Student: The target is a bacterial PadR N-terminal domain-containing transcription regulator.

Target sequence: MELDKNLIGGSTRLLLLALLSESDRYGYDIIRTLAERSQNVFAFKEGTLYPVLHKLEAEGCIRSYEKVVDGRRRRYYSITEQGKKQLIEERQQWTTFSTAVAHILNGPAFA

Starting minibinder sequence: SLLMEKMEEVIKEILEQIPDPKDAFFSADNAFDVEIDEGMEKGEIKKSEEKELHKEFRKLFLKLLREHIRRKRAAQ

The two are predicted to dock like this:
Amino acid sequence: MELDKNLIGGSTRLLLLALLSESDRYGYDIIRTLAERSQNVFAFKEGTLYPVLHKLEAEGCIRSYEKVVDGRRRRYYSITEQGKKQLIEERQQWTTFSTAVAHILNGPAFA
Amino acid sequence: SLLMEKMEEVIKEILEQIPDPKDAFFSADNAFDVEIDEGMEKGEIKKSEEKELHKEFRKLFLKLLREHIRRKRAAQ
């Protein structure tokens, strides 16, 4: 069974900010961690991930820096103070959304 | 190849969302490096292939950038 693309896409910003609030991460670690923690429900591809990372950086919510690992340059992402504030706001929006959906679904629909 | 078909989609998405060509290349190159790392970890890409794959990626990016610019000018 595949999860609806619209449901997955709507949560990408929130999930990225949440992971980066825990620690700085290389893009591969972000992809791997999301898949592992969600038991592969959130298996994001780079084509989806990198435009969101770029937008978050342009908005000042994250920043990036380079690190040399095993002789290769890798780009790490770090959440900013503005990003932490945005995370709080997007968490609240998600809670409001998911609660509203649950209220509709938890009552047996008589239609 | 499957990798370059995937990167074509990735590059097109990046070009639509990142206006500056230098920034777009930077993001696409980072995404490609992650794909190479993933492929090597899965045993799908050999270390000896990396240099040639980067050459192919750069050619693909430039091709798609030219097409993107042409499309943008035609839409003005």

Tutor: Every structure and binding effect here is a computed prediction, not a measurement.

Student: Sort the binder mutation E41->R into one of three bins: stronger binder, weaker binder, or no change.

Tutor: Weaker binder, by prediction. The mutation reverses a charge on the binder's second helix. Neither version has a reliable placement on the target, so no contact explains the loss. The starting design remains the incumbent, the best so far and the base for the next mutation.

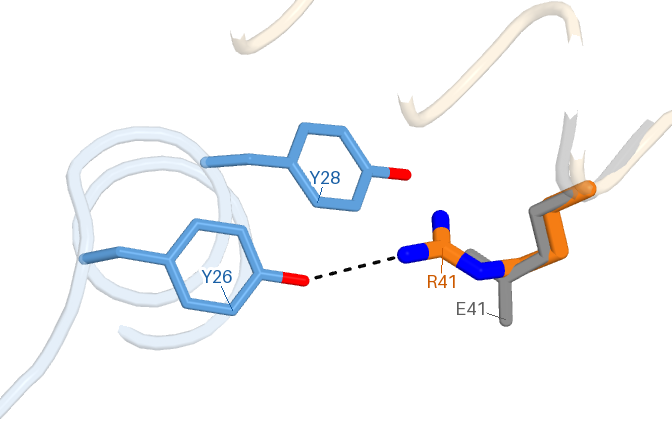
E41->R near target Y26 and Y28, with the old binder overlaid on the new pose, the old side chain gray, the new one orange and target residues blue. In every panel, a dashed line is a polar contact in that particular model; some don't hold up in repeat predictions, and the text doesn't count them.

Student: Is the I14->M/N30->Y variant predicted to bind the target more strongly?

Tutor: No, it appears to bind more weakly. Helix 1 trades a branched side chain for a flexible one, and helix 2 gains a large aromatic ring. The docking is still uncertain, and the two effects cannot be separated.

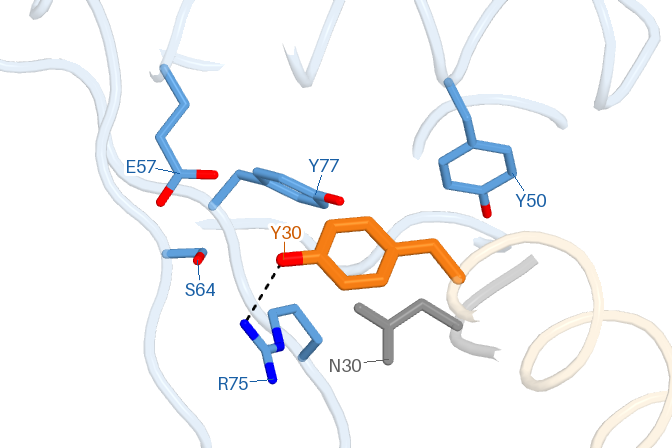
N30->Y with target Y50, E57, S64, R75 and Y77.

Student: Would A31->L/D37->A hurt how this binder sticks to the target?

Tutor: Yes, it's predicted to hurt. Both mutations make helix 2 more hydrophobic, one adding bulk and the other removing a carboxylate. No trustworthy pose emerges to show why that fails.

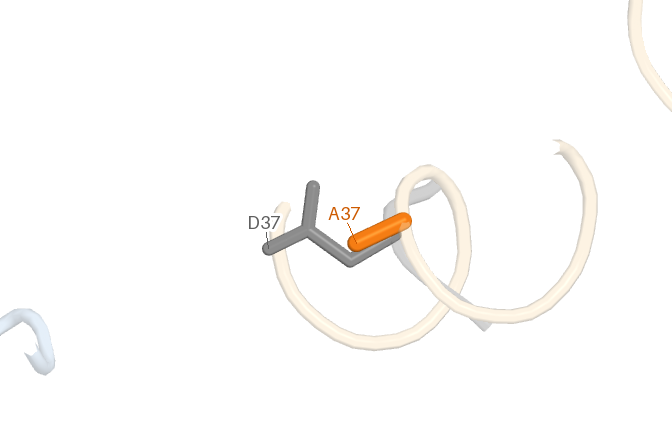
D37->A, with the old binder overlaid on the new pose and no target residue near enough to draw.

Student: Which bin does A31->I alone go in: stronger, weaker, or no change?

Tutor: Weaker, as modelled. Isoleucine is larger than alanine and less comfortable in a helix. Either property could matter, but without a settled pose that is only inference.

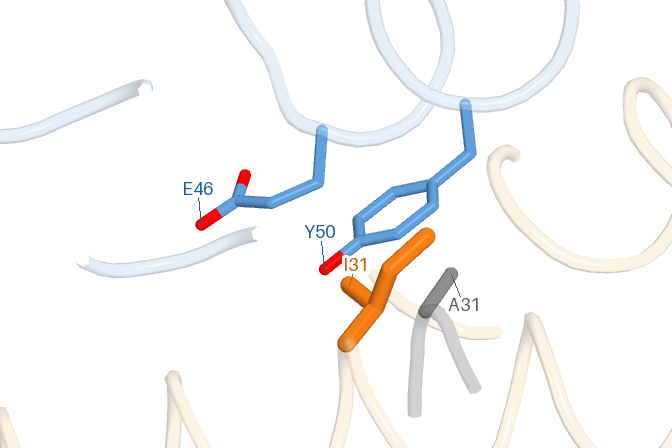
A31->I with target E46 and Y50.

Student: Is D33->Y predicted to strengthen binding?

Tutor: No, it appears to weaken it. A small acid on helix 2 becomes a neutral aromatic. The charge may be useful, though this complex is too uncertain to identify a partner for it.

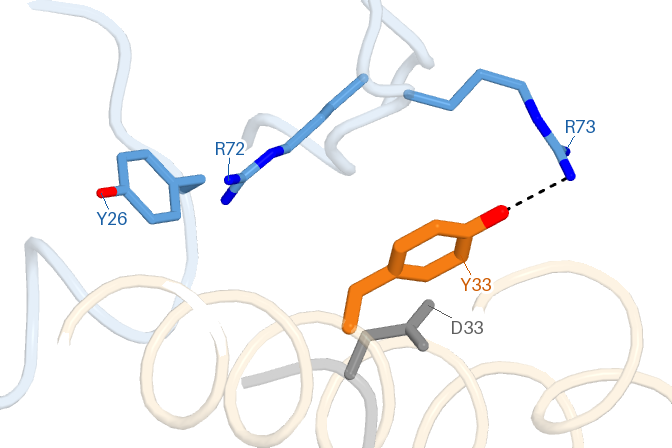
D33->Y with target Y26, R72 and R73.

Student: Would I18->V hurt the binder's hold?

Tutor: Yes, it's expected to. The mutation trims one carbon from a binder loop residue, and there are no dependable contacts to account for the result. The starting design is still the incumbent.

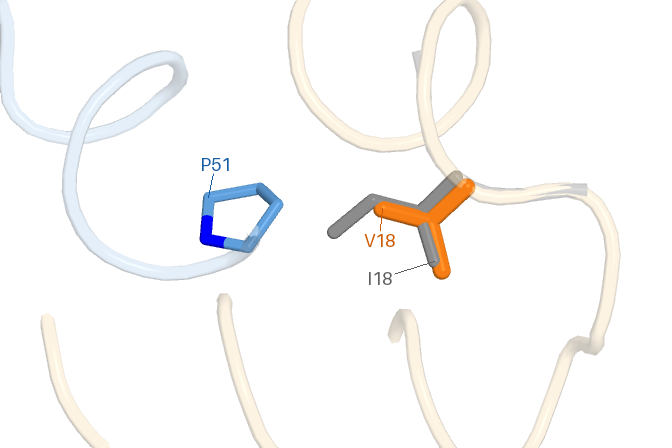
I18->V near target P51, with the old binder overlaid on the new pose.

Student: How would you sort N30->G: stronger, weaker, or no change?

Tutor: A far stronger binder, by prediction. With asparagine the binder has no clear placement; with glycine it docks, and the backbone at this position hydrogen bonds to target Y50. Glycine usually costs a helix some stability, but removing the side chain plausibly lets helix 2 come close to the target. That also fits the loss in the design carrying tyrosine here. This becomes the incumbent.

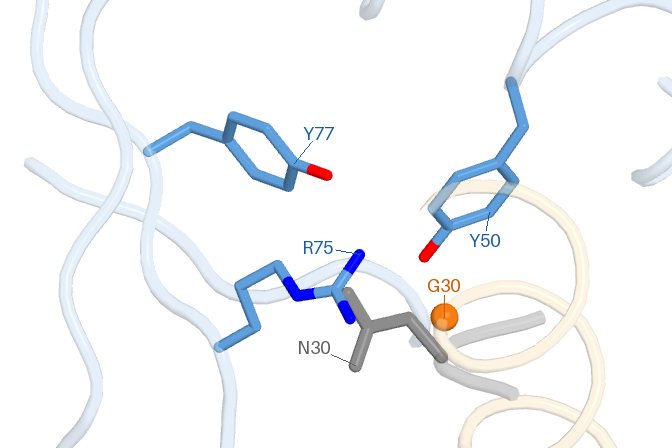
N30->G with target Y50, R75 and Y77.

Student: On that background, is A31->L/D37->E predicted to bind more strongly?

Tutor: No, it appears to bind far more weakly. In the incumbent, binder A31 rests against target E46 and Y50, while binder D37 lies against target Y28 and forms salt bridges with R72 and R74. The variant loses its defined pose. Glutamate keeps the charge, so extra size at either position may be the trouble.

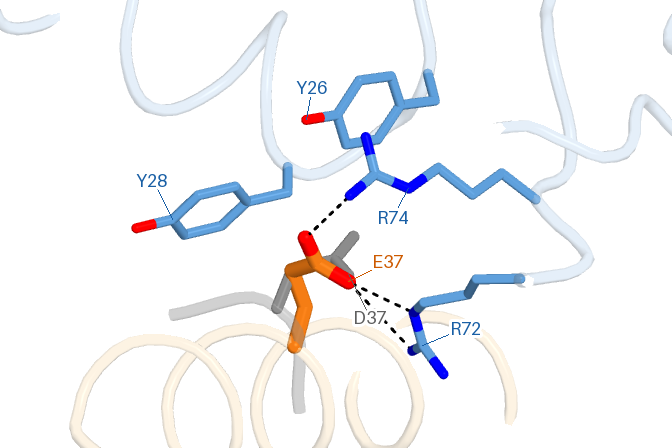
D37->E with target Y26, Y28, R72 and R74.

Student: Would V34->T hurt how the binder sticks?

Tutor: No, it's predicted to help, actually. The valine on helix 2 nestles among target G27, Y28, I31, E46 and Y50. Threonine keeps the packing against Y28 and E46 and hydrogen bonds to Y50. It has nearly valine's shape, with a hydroxyl replacing a methyl, so the polar bond presumably outweighs the lost packing. The incumbent now carries N30->G/V34->T.

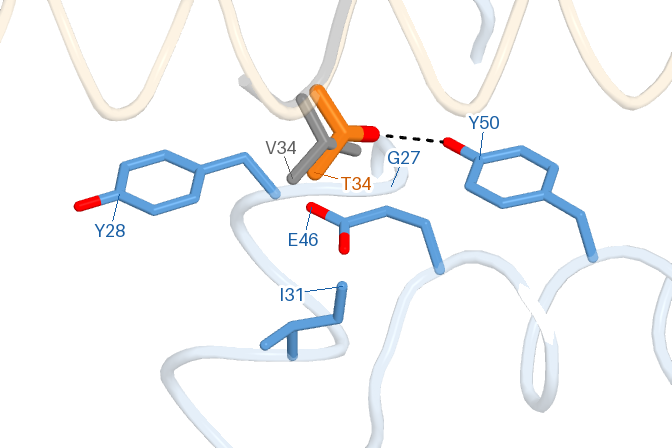
V34->T with target G27, Y28, I31, E46 and Y50.

Student: Place F26->R in a bin: stronger, weaker, or no change.

Tutor: No real change is predicted. Binder F26 leans on target R75 and makes a backbone hydrogen bond to it. Arginine keeps both, adding a salt bridge to target E57 and a hydrogen bond to S64. It also brings positive charge close to R75, which may cancel those gains. The incumbent keeps F26.

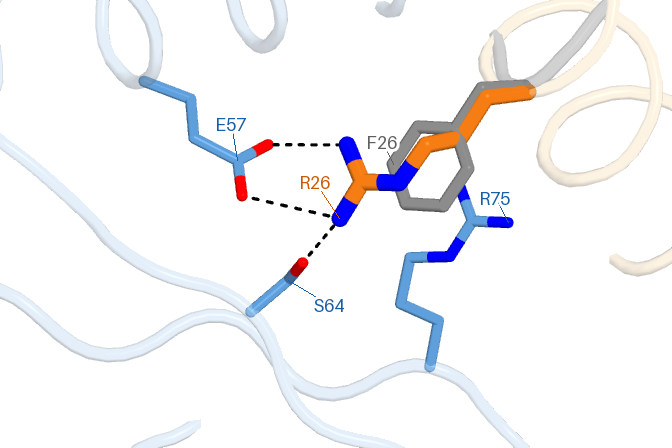
F26->R with target E57, S64 and R75.

Student: Is the M40->E/E41->Y variant predicted to bind more tightly?

Tutor: No, it appears much weaker. Binder M40 lies against target R72, and binder E41 both touches and hydrogen bonds to target Y28 while pairing with R32. The variant cannot be placed reliably. Tyrosine cannot supply that salt bridge, and the earlier loss with E41->R also suggests the acid matters, but M40->E may share the blame.

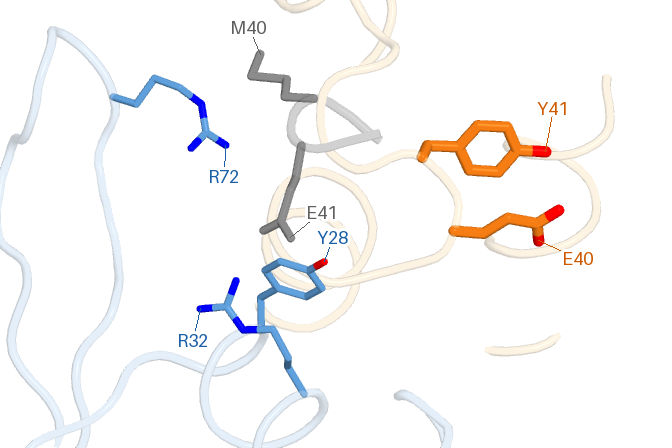
M40->E/E41->Y near target Y28, R32 and R72, with the variant overlaid on the earlier design's pose.

Student: Would A31->G hurt binding?

Tutor: Yes, it's predicted to hurt badly. The binder's alanine methyl fits against target E46 and Y50, which glycine only grazes, and a second glycine beside G30 may also loosen the helix. Since designs with isoleucine or leucine here lose too, alanine seems to be the size that fits.

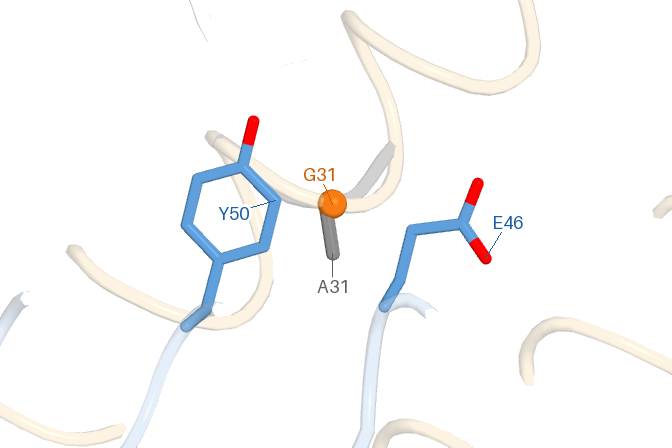
A31->G with target E46 and Y50.

Student: Where does V10->R/K47->N fall: stronger, weaker, or no change?

Tutor: Far weaker, as computed. Binder V10 on helix 1 contacts target E46, and binder K47 on helix 3 hydrogen bonds to the backbone of target D70. After the mutations, the docking becomes uncertain. Arginine near a glutamate sounds attractive, but it may be too large, or asparagine may be too short to reach D70. This pair cannot tell us which.

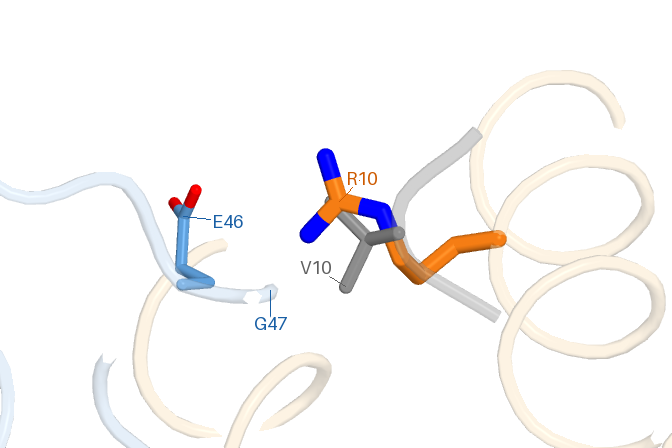
V10->R with target E46 and G47.

Student: Is E13->Q predicted to give a stronger binder?

Tutor: No, it appears comparable. Binder E13 sits against target G47, whereas glutamine just brushes G47 and T48. The glutamate has no salt bridge to the target, which may be why its charge is dispensable. The mutation is not kept.

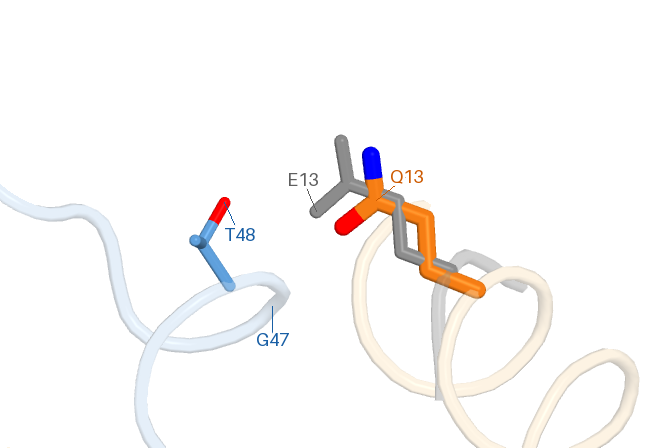
E13->Q with target G47 and T48.

Student: Would F26->R/T34->E hurt the binder's grip?

Tutor: Yes, a large loss is predicted. The variant has no dependable pose, where the incumbent sets F26 against target R75 and T34 against target Y28, E46 and Y50. Because F26->R alone changes little, T34->E is the likely cause. It puts a longer, negative side chain in a snug spot beside target E46, inviting both crowding and repulsion.

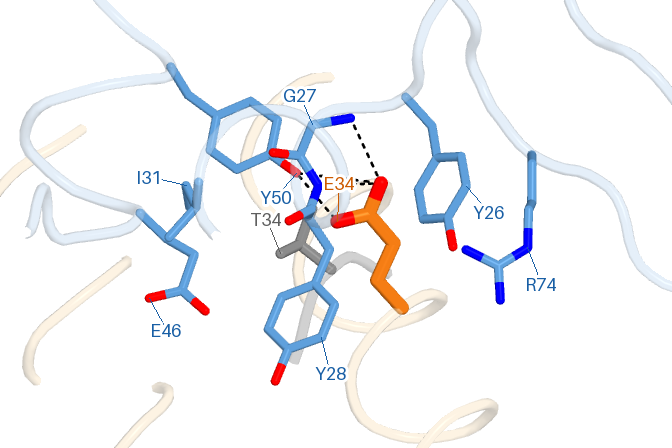
T34->E with target Y26, G27, Y28, I31, E46, Y50 and R74.

Student: Sort S27->I: stronger binder, weaker binder, or no change.

Tutor: A much weaker binder, in the prediction. This serine on helix 2 only skims target Y50, H54 and R75, yet with isoleucine the binder no longer docks convincingly. Light contact need not mean spare room, and a bulky side chain probably holds the helix off the target.

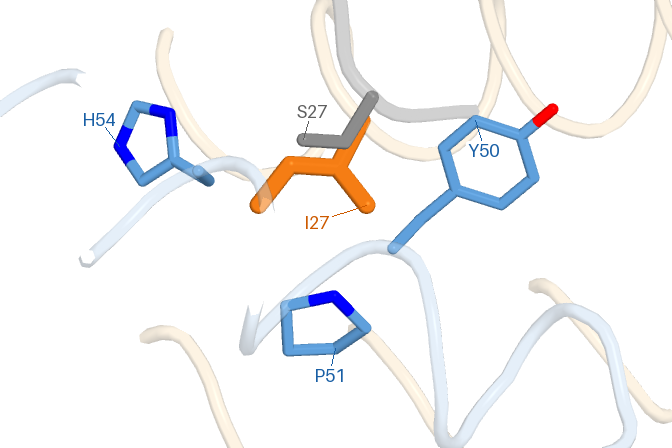
S27->I with target Y50, P51 and H54.

Student: Is the D20->N variant predicted to bind more strongly?

Tutor: No, it looks about the same. This binder loop position makes no consistent contact with the target as either acid or amide, so little effect is unsurprising. The incumbent is still N30->G/V34->T.

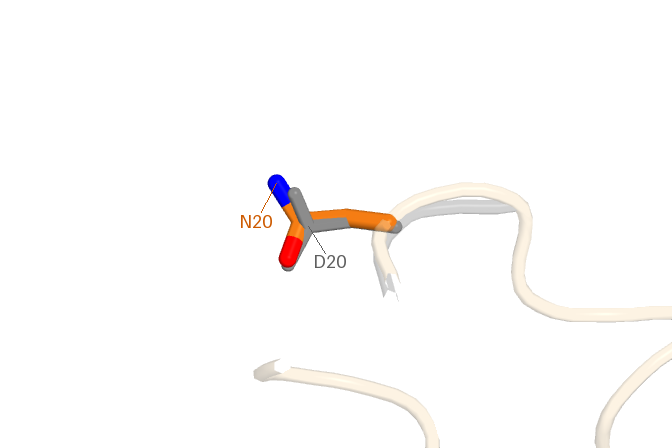
D20->N, with no target residue near enough to draw.

Student: Would V10->T/F32->L hurt how this binder sticks to the target?

Tutor: No, the prediction is that it helps. Binder position 10 rests on target E46 as either valine or threonine, and binder position 32 on helix 2 has no lasting target contact before or after. The contacts therefore don't explain the gain. Threonine may suit its charged neighbor, or leucine may improve the binder's own packing, but neither can be credited alone. Both join the incumbent.

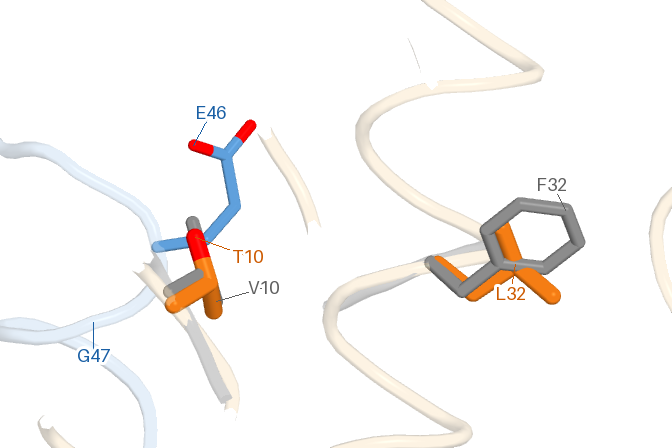
V10->T/F32->L with target E46 and G47.

Student: Which design is best overall?

Tutor: The one carrying V10->T/N30->G/F32->L/V34->T. It is predicted to bind far better than the start, with a confidently modelled interface.

Final sequence: SLLMEKMEETIKEILEQIPDPKDAFFSADGALDTEIDEGMEKGEIKKSEEKELHKEFRKLFLKLLREHIRRKRAAQ

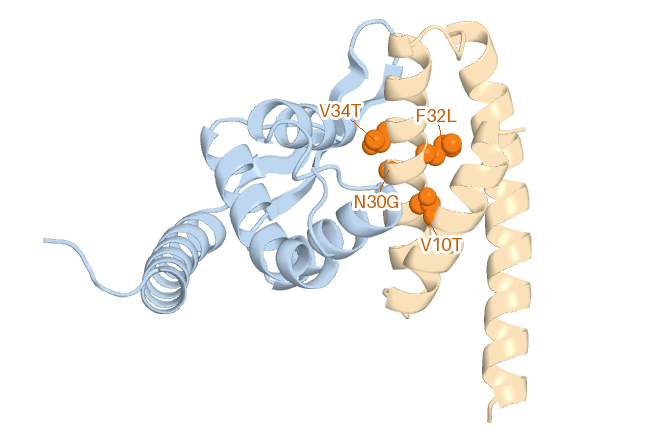
The whole final complex, with the target pale blue, the binder pale orange and the side chains that differ from the start as orange spheres.

Student: So what does this target want from a binder?

Tutor: The predictions favor a helix that lies close against target Y50 and E46, using small side chains. On the binder, that means serine at 27, glycine at 30, alanine at 31 and threonine at 34, with G30 and T34 hydrogen bonding to Y50.

Around that center, they favor acids facing the target's arginines. Binder D29 pairs with target R73 and R75, binder D33 with R73, binder D37 with R72 and R74, binder E41 with R32, and binder E50 with R72. Packing completes the modelled interface: binder T10 meets target E46, binder I14 meets P51, binder I18 meets H54, binder F26 meets R75, and binder M40 meets R72. Several of these contacts are never tested individually.

The predictions argue against bulk at binder positions 27, 30 and 31, against shrinking A31 or I18, against a long acid at 34, and against giving up the acids at 33 and 41. They favor keeping the center small and closely fitted, with complementary charges around it.